A nanobody against an archaeal DUF3795 domain-containing protein

The binder covers a surface of helices and a short loop, where hydrophobic patches lie among acidic and basic side chains. This surface belongs to a DUF3795 domain-containing protein from a Candidatus Bathyarchaeota archaeon. All structures here are models, and every verdict on binding is a prediction from a computed interface score.

Target: MADMDHSLLAPCGILCTLCVAYQGYTMKGTQRKHKCTGCRDYNKNCAFLKRDCEKLKENLVDYCIECIDFPCENLMRIDKRYREKYETSLIENLCEIQKIGATQFIEKQLERYKCPNCRETICMHTVKCYNCGYQLQS

Starting nanobody: QVQLVETGGGLVQPGGSLKLSCAASGSVSGIIYMGWYRQAPGKQRELVATMSKRGNFYSEDSVKGRFTISRDNAKNTVYLQMNSLKPEDTAVYYCNALVFLGSAEYYWGQGTQVTVSS

The two are predicted to dock like this:
Amino acid sequence: MADMDHSLLAPCGILCTLCVAYQGYTMKGTQRKHKCTGCRDYNKNCAFLKRDCEKLKENLVDYCIECIDFPCENLMRIDKRYREKYETSLIENLCEIQKIGATQFIEKQLERYKCPNCRETICMHTVKCYNCGYQLQS
Amino acid sequence: QVQLVETGGGLVQPGGSLKLSCAASGSVSGIIYMGWYRQAPGKQRELVATMSKRGNFYSEDSVKGRFTISRDNAKNTVYLQMNSLKPEDTAVYYCNALVFLGSAEYYWGQGTQVTVSS
Repeated sequence: MADMDHSLLAPCGILCTLCVAYQGYTMKGTQRKHKCTGCRDYNKNCAFLKRDCEKLKENLVDYCIECIDFPCENLMRIDKRYREKYETSLIENLCEIQKIGATQFIEKQLERYKCPNCRETICMHTVKCYNCGYQLQS
Repeated sequence: QVQLVETGGGLVQPGGSLKLSCAASGSVSGIIYMGWYRQAPGKQRELVATMSKRGNFYSEDSVKGRFTISRDNAKNTVYLQMNSLKPEDTAVYYCNALVFLGSAEYYWGQGTQVTVSS
């Protein structure tokens, strides 16, 4: 069996392969010239907790649930936004990763976001498959 | 399992104050955060404020400066101090908790009515 690439499972509990920027697009659907390479990759540390968190910058924790201050205010704010906009809880994801491990968590996430038309990965942010153009209905 | 019991709702005039309490019992060691949602008639339930065991908190912009969430860890209780109440604050207020004891589960109280009216 092929190993899962755990480096694309972000410290906040987002699987980066589901992210619009990793898939190479903007929220408006414009193709990016330079794709995001994942939140753990140094060159794409832009938006989330890593900008404002020394523990993540210094690799002192691998996932936010390992932090003694879990859940911090920034995580709670982003978690609320994701629950409202994307039907995803970062805090629940982190709990699930701890319970079942990264490999099983990634498998569950990929199954949840499998395109029913072409079986590639649907973007969690736009609910669109960029391989075949399928759009999930709300 | 966790049980959540809200108290402190009632009828109050505009500009008045109320303090809500939510006491947690049962498997409280796994509580990640507790907080308050509200639901007005015909509207979706919305987050008001949440607080972790360590005192980290988040509150909605619409209530900032008027509502304050606080916690008594010895009693496993969170409070919502509501000041400068307006008629649009009228809603059922629900206590909520996210609990992790091997898996993550949400718990809800029965709700307490807050009515702001002349």

Numbering is sequential along each chain and follows no antibody scheme. Initially, the binder's CDR2 meets the target's Ile68–Cys72 loop and the helix beyond it, CDR1 covers target Phe70, Pro71 and Ile91, and CDR3 lies along target Ile91 to Lys99. Each trial mutates the running best nanobody and is compared with it.

1. Tyr58Pro ranks far worse. In CDR2, the tyrosine rests against target Arg77 and Lys80, whose long aliphatic stems suit an aromatic ring. Proline removes that ring and constrains the backbone, and either change could explain why no reliable complex is predicted.

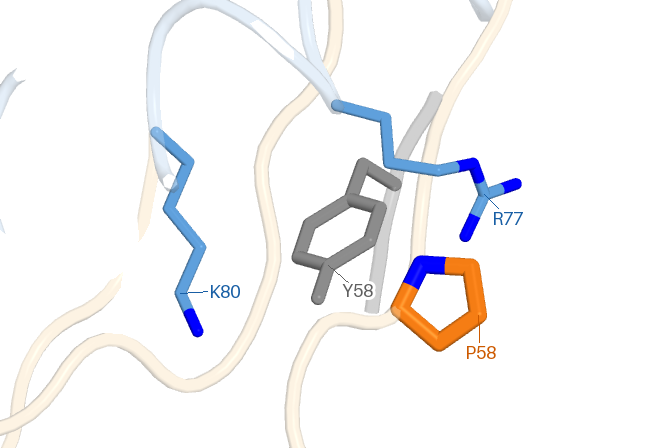
Tyr58Pro overlaid on the earlier pose near target Arg77 and Lys80, with the old side chain gray, the new one orange and target residues blue. Only one of the repeated predictions is pictured each time, with dashes for its possible hydrogen bonds; the text goes by what most predictions agree on, which may be fewer bonds.

2. Ile32Phe/Phe100His/Gly102Gln is far inferior by the score. Binder Ile32 fits against the hydrophobic target residues Phe70, Pro71 and Ile91, while binder Phe100 contacts target Cys95. A bulkier residue at 32 or a more polar one at 100 may fit poorly, but the variant's placement is too uncertain to tell.

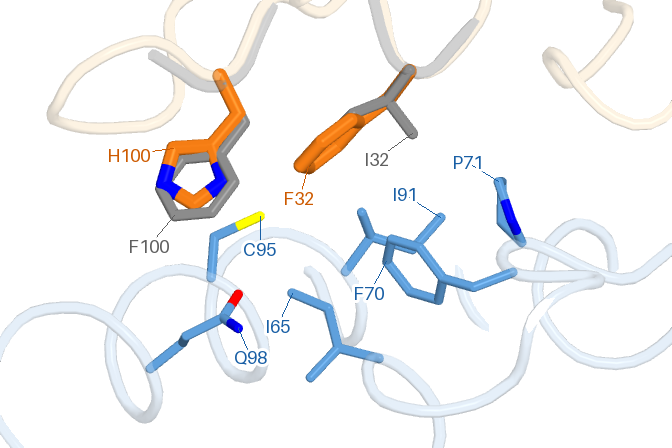
Ile32Phe and Phe100His overlaid on the earlier pose, with target Phe70, Pro71, Ile91 and Cys95.

3. Gly102Arg ranks better and becomes the running best. This CDR3 position only grazes target Lys99, before and after, so the contacts do not explain the gain. Replacing a flexible glycine may influence the loop's shape.

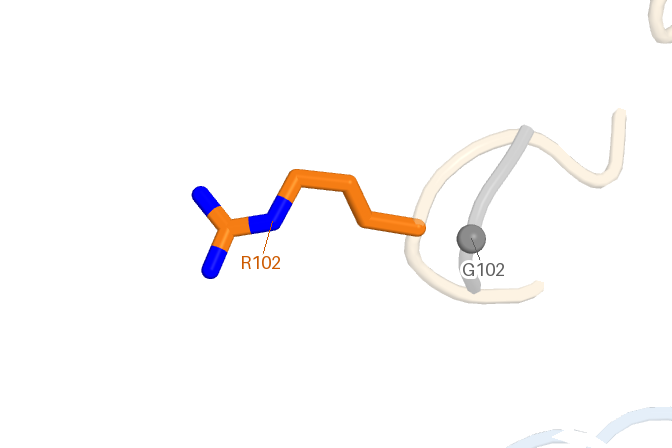
Gly102Arg, with no target residue near enough to draw.

4. Phe57Tyr/Arg102Pro/Ala104Pro ranks far worse and is discarded. Binder positions 57 and 102 have only marginal contacts beforehand, and Ala104 lies against target Cys95. No dependable pose emerges. Two new prolines might overconstrain CDR3, though their effects are not separated.

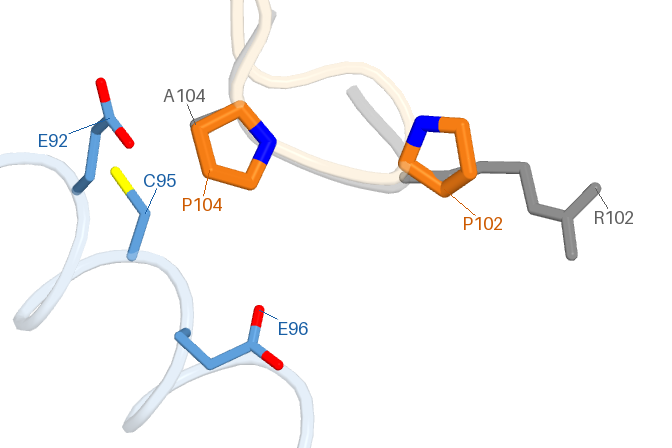
Ala104Pro and Arg102Pro beside target Glu92, Cys95 and Glu96.

5. With Phe100Asn alone, the design is far inferior by the score. A small amide replaces the ring that covers target Cys95, and the model no longer settles on a binding mode. In this version of CDR3, the lost hydrophobic surface may be hard to spare.

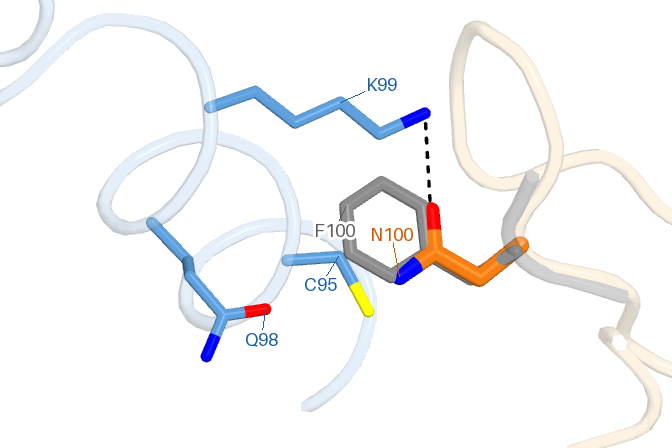
Phe100Asn with target Cys95, Gln98 and Lys99.

6. Thr50Gln/Phe57Tyr/Ala104Pro is superior by the score and is carried forward. The longer binder Gln50 lies against target Met76, which threonine hardly reaches. Binder Pro104 contacts target Glu92 as well as Cys95, while Tyr57 remains peripheral. Closer packing plausibly helps. Two of these mutations also occur in trial 4, casting suspicion on Arg102Pro there, unless Gln50 compensates here.

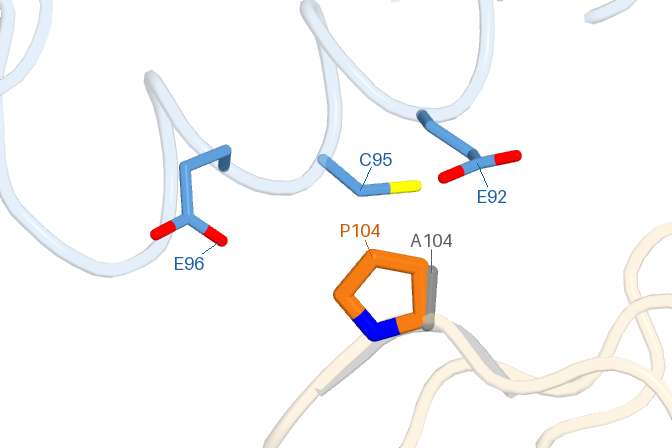
Ala104Pro beside target Glu92, Cys95 and Glu96.

7. Arg54Trp/Tyr57Met/Tyr58Glu/Tyr106Glu ranks far worse, with no trustworthy pose. The mutations remove binder Arg54's salt bridge to target Asp69, the ring against target Arg77 and Lys80, and binder Tyr106's hydrogen bond to target Glu92. A glutamate at 106 would also face a like charge. Any of these could contribute.

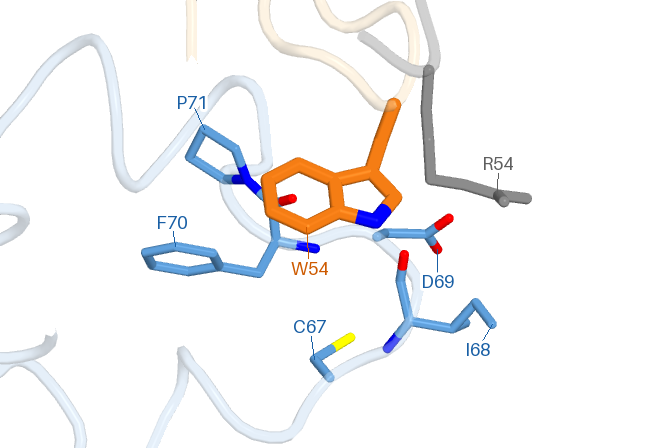
Arg54Trp overlaid on the earlier pose, with target Ile68, Asp69 and Phe70.

8. Glu105Asp ranks about level, and the running best stands. Neither acid makes a lasting contact with the target, which probably explains the tolerance. Elsewhere, binder Arg54 gains packing with target Asp69, and binder Phe100 loses it with target Lys99.

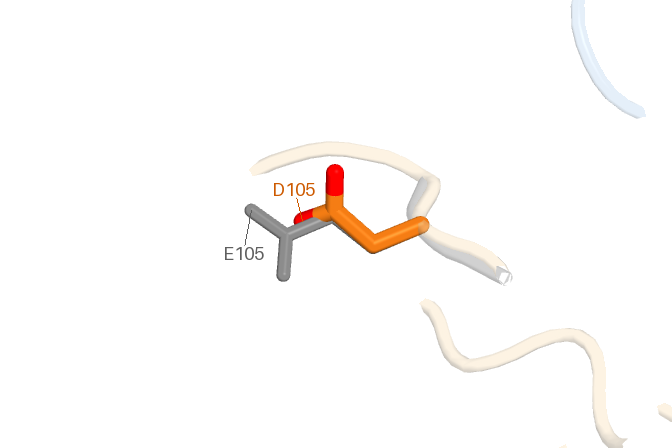
Glu105Asp, with no target residue within drawing range.

9. By the score, Pro104Arg is far inferior. The arginine forms a salt bridge with target Glu92 but gives up the contact with Cys95. Although CDR1 and CDR3 pick up other contacts, binder Ile32 leaves target Phe70 and Ile91, and binder Arg54 loses its salt bridge to target Asp69. The long side chain appears to gain one ion pair by unsettling the wider interface.

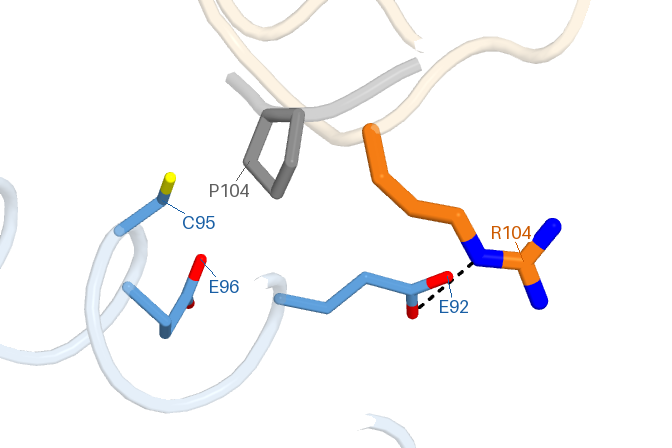
Pro104Arg with target Glu92, Cys95 and Glu96.

10. Ser52Thr/Phe100Asn/Ser103Gly/Tyr106His ranks better and is the new running best. Binder Thr52, with its extra methyl group, touches target Met76 as well as Pro71. Binder Asn100 keeps contact with target Cys95, and His106 keeps the hydrogen bond to target Glu92, while positions 100 and 103 loosen their hold on target Lys99. New hydrogen bonds join binder Asn56 to target Asp69 and the backbone of binder Tyr57 to target Glu73. No single mutation can be credited, but the contrast with trial 5 suggests that Asn100 depends on its neighbors.

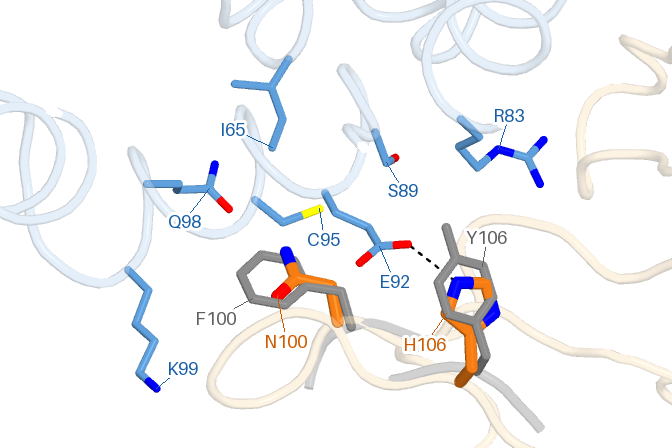
Phe100Asn and Tyr106His near target Glu92, Cys95 and Lys99.

11. Tyr57Phe leaves the score essentially unchanged and is not adopted. The hydrogen bond to target Glu73 comes from the binder's backbone and persists, so the tyrosine hydroxyl seems dispensable.

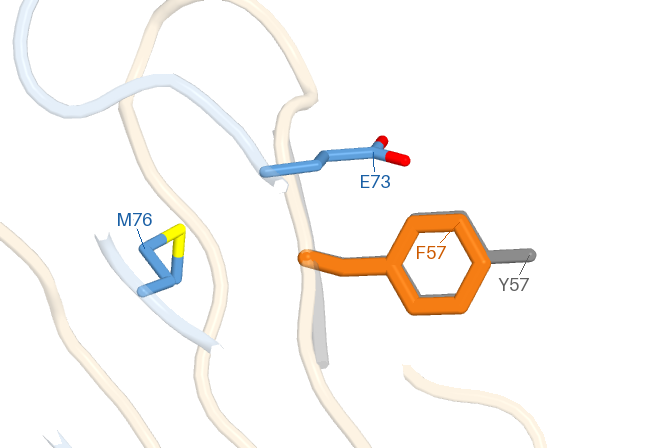
Tyr57Phe beside target Glu73 and Met76.

12. Tyr33Lys/Thr52Ser/Asn56Tyr ranks far worse, and its placement is unresolved. Binder Asn56 normally hydrogen-bonds to the side chain of target Asp69 and the backbone of Asp69 and Pro71, a compact arrangement that tyrosine is unlikely to reproduce. Lysine also puts a charge where binder Tyr33 covers hydrophobic target Ile91. Both are plausible causes.

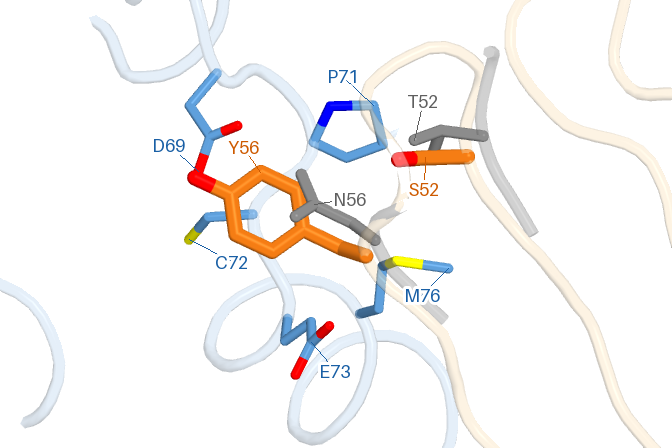
Asn56Tyr and Thr52Ser overlaid on the earlier pose, with target Asp69, Pro71 and Met76.

13. Gln50Asn/Tyr57Ala/Gly103Asp is far inferior by the score. The shorter amide may fall short of target Met76, alanine removes a CDR2 ring, and aspartate replaces a flexible glycine near target Lys99. Without a credible pose, these possibilities cannot be distinguished.

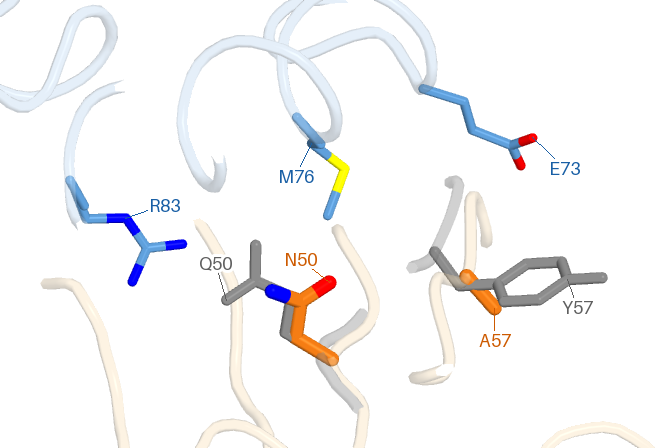
Gln50Asn and Tyr57Ala overlaid on the earlier pose, with target Glu73, Met76 and Arg83.

14. Gln50Tyr/Arg54Tyr/Gly103Tyr ranks far worse, giving no convincing complex. Tyrosine at binder position 54 cannot form the salt bridge with target Asp69, and the other two rings may crowd the interface near target Met76 and Lys99.

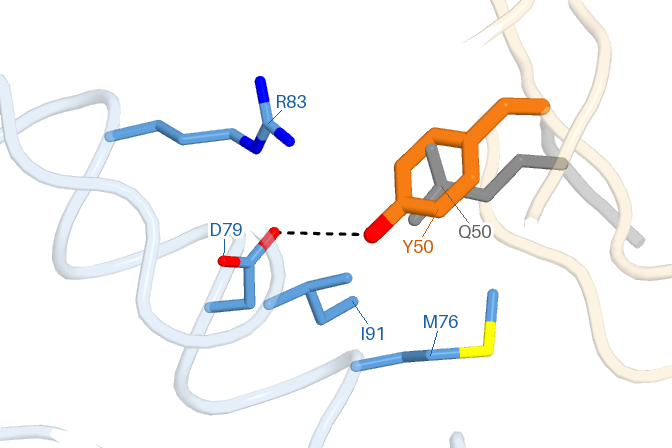
Gln50Tyr with target Met76, Asp79, Arg83 and Ile91.

15. For Arg54Tyr/Gly55Asp/Asn56Arg/Tyr57Arg, the ranking is far worse. Binder Tyr54 and Arg56 merely brush the target loop, and positions 55 and 57 make no steady contact. The salt bridge and hydrogen bonds to target Asp69, Pro71 and Glu73 vanish, although binder Tyr33 gains contact with target Met76. Arginines near an acidic patch appear to be no substitute for well-placed partners.

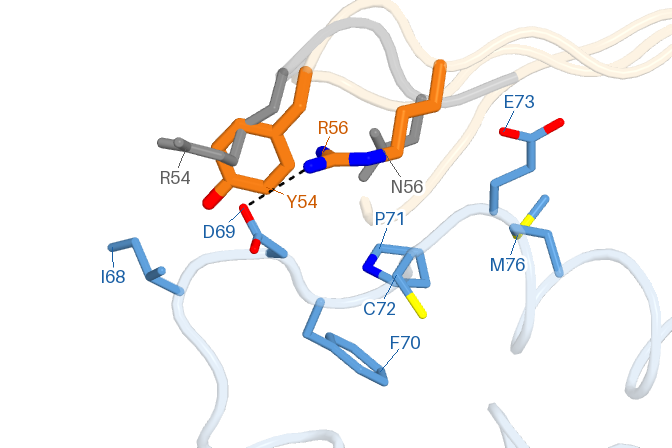
Asn56Arg and Arg54Tyr along the target stretch from Ile68 to Glu73.

16. Asn100Trp is far inferior by the score and cannot be placed with confidence. Since phenylalanine is accommodated against target Cys95 in earlier designs, the larger indole may exceed the room available in the present loop.

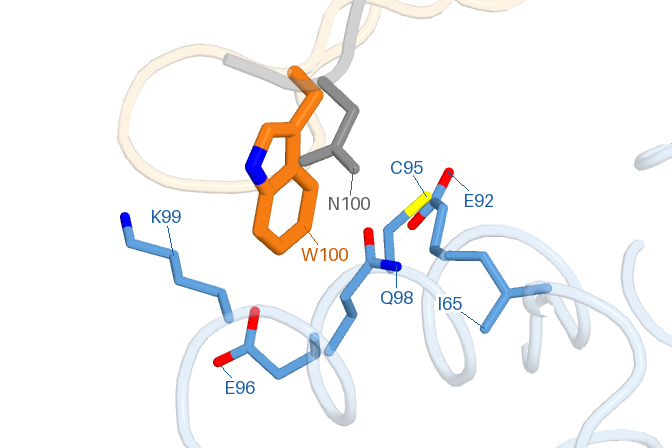
Asn100Trp among target Ile65, Cys95, Gln98 and Lys99.

17. Thr52Ser/Tyr57Phe/Arg102Gly/His106Tyr ranks about the same, so the running best is retained. All four mutations restore starting residues. Binder Ser52 loses target Met76, Phe57 loses its backbone bond to target Glu73, and Leu98 loses contact with target Glu92. Binder Tyr106 both bonds to and rests against that glutamate, and Gly102 preserves a backbone hydrogen bond to target Lys99. These four positions seem to allow some latitude, though opposing effects could cancel.

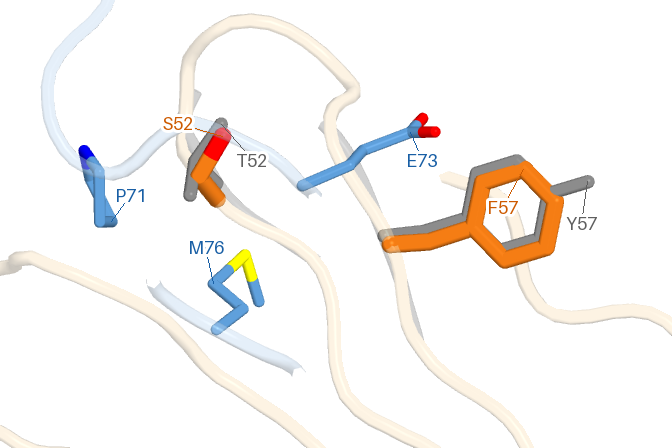
Thr52Ser and Tyr57Phe with target Pro71, Glu73 and Met76.

18. Arg54Asn/Asn56Leu/Tyr58Arg ranks far worse. The nanobody adopts a different pose, in which its Asn54 bonds to the backbone of target Leu60, Leu56 makes only glancing contacts, and Arg58 pairs with target Asp69. Replacing three well-connected CDR2 side chains probably removes what holds the original orientation.

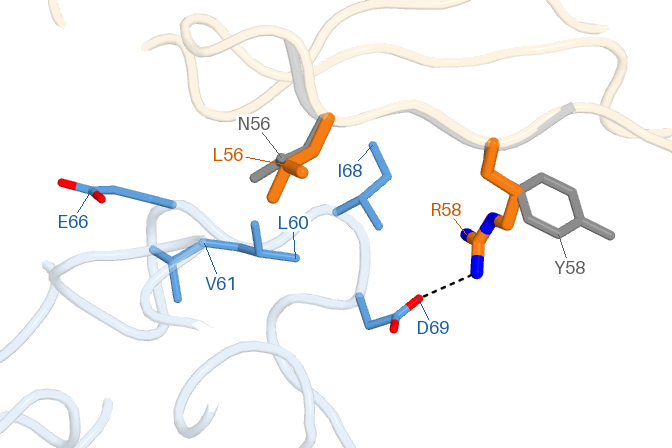
Asn56Leu and Tyr58Arg near target Leu60, Val61, Glu66, Ile68 and Asp69, with the old binder overlaid on the new pose.

The best design overall is that of trial 10, which includes the mutations from trials 3 and 6. It ranks far better than the start, and its interface is predicted with confidence.

Final nanobody: QVQLVETGGGLVQPGGSLKLSCAASGSVSGIIYMGWYRQAPGKQRELVAQMTKRGNYYSEDSVKGRFTISRDNAKNTVYLQMNSLKPEDTAVYYCNALVNLRGPEHYWGQGTQVTVSS

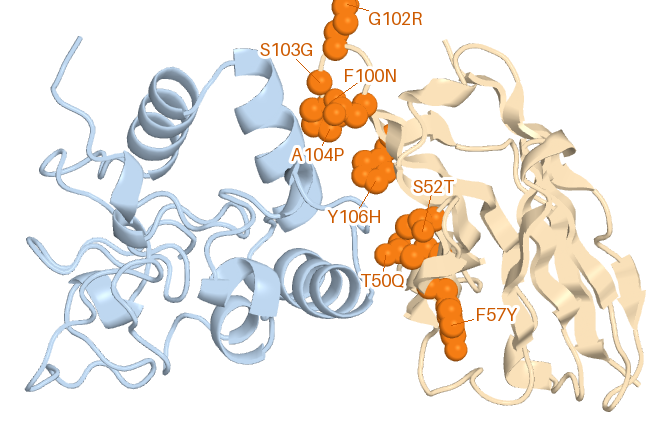
The final complex, with the target pale blue, the binder pale orange and side chains that differ from the start as orange spheres.

The predictions favor a binder that grips the target's loop through CDR2, with Arg54 paired to target Asp69 and a compact Asn56 hydrogen-bonding to the loop. They also favor keeping binder Tyr58 against target Arg77 and Lys80, and hydrophobic Ile32, Tyr33 and Leu98 around target Ile91. Apart from Tyr58, the evidence for these residues comes from contacts and combined mutations. In the framework, binder Tyr37 and Glu60 supply polar partners for target Arg83 and Lys80, though neither is varied.

Binder Gln50 and Thr52 provide moderate bulk against target Met76. Along the target's Glu92–Lys99 helix, the models prefer a compact residue such as proline at binder position 104 and a hydrogen-bonding histidine or tyrosine at 106. Position 100 accepts phenylalanine or asparagine according to context, while 57 takes either tyrosine or phenylalanine and 105 either acid. The predictions disfavor proline at 58, tryptophan at 100, arginine at 104, and combinations that strip CDR2 of its bonds to the target loop, even when a new salt bridge forms.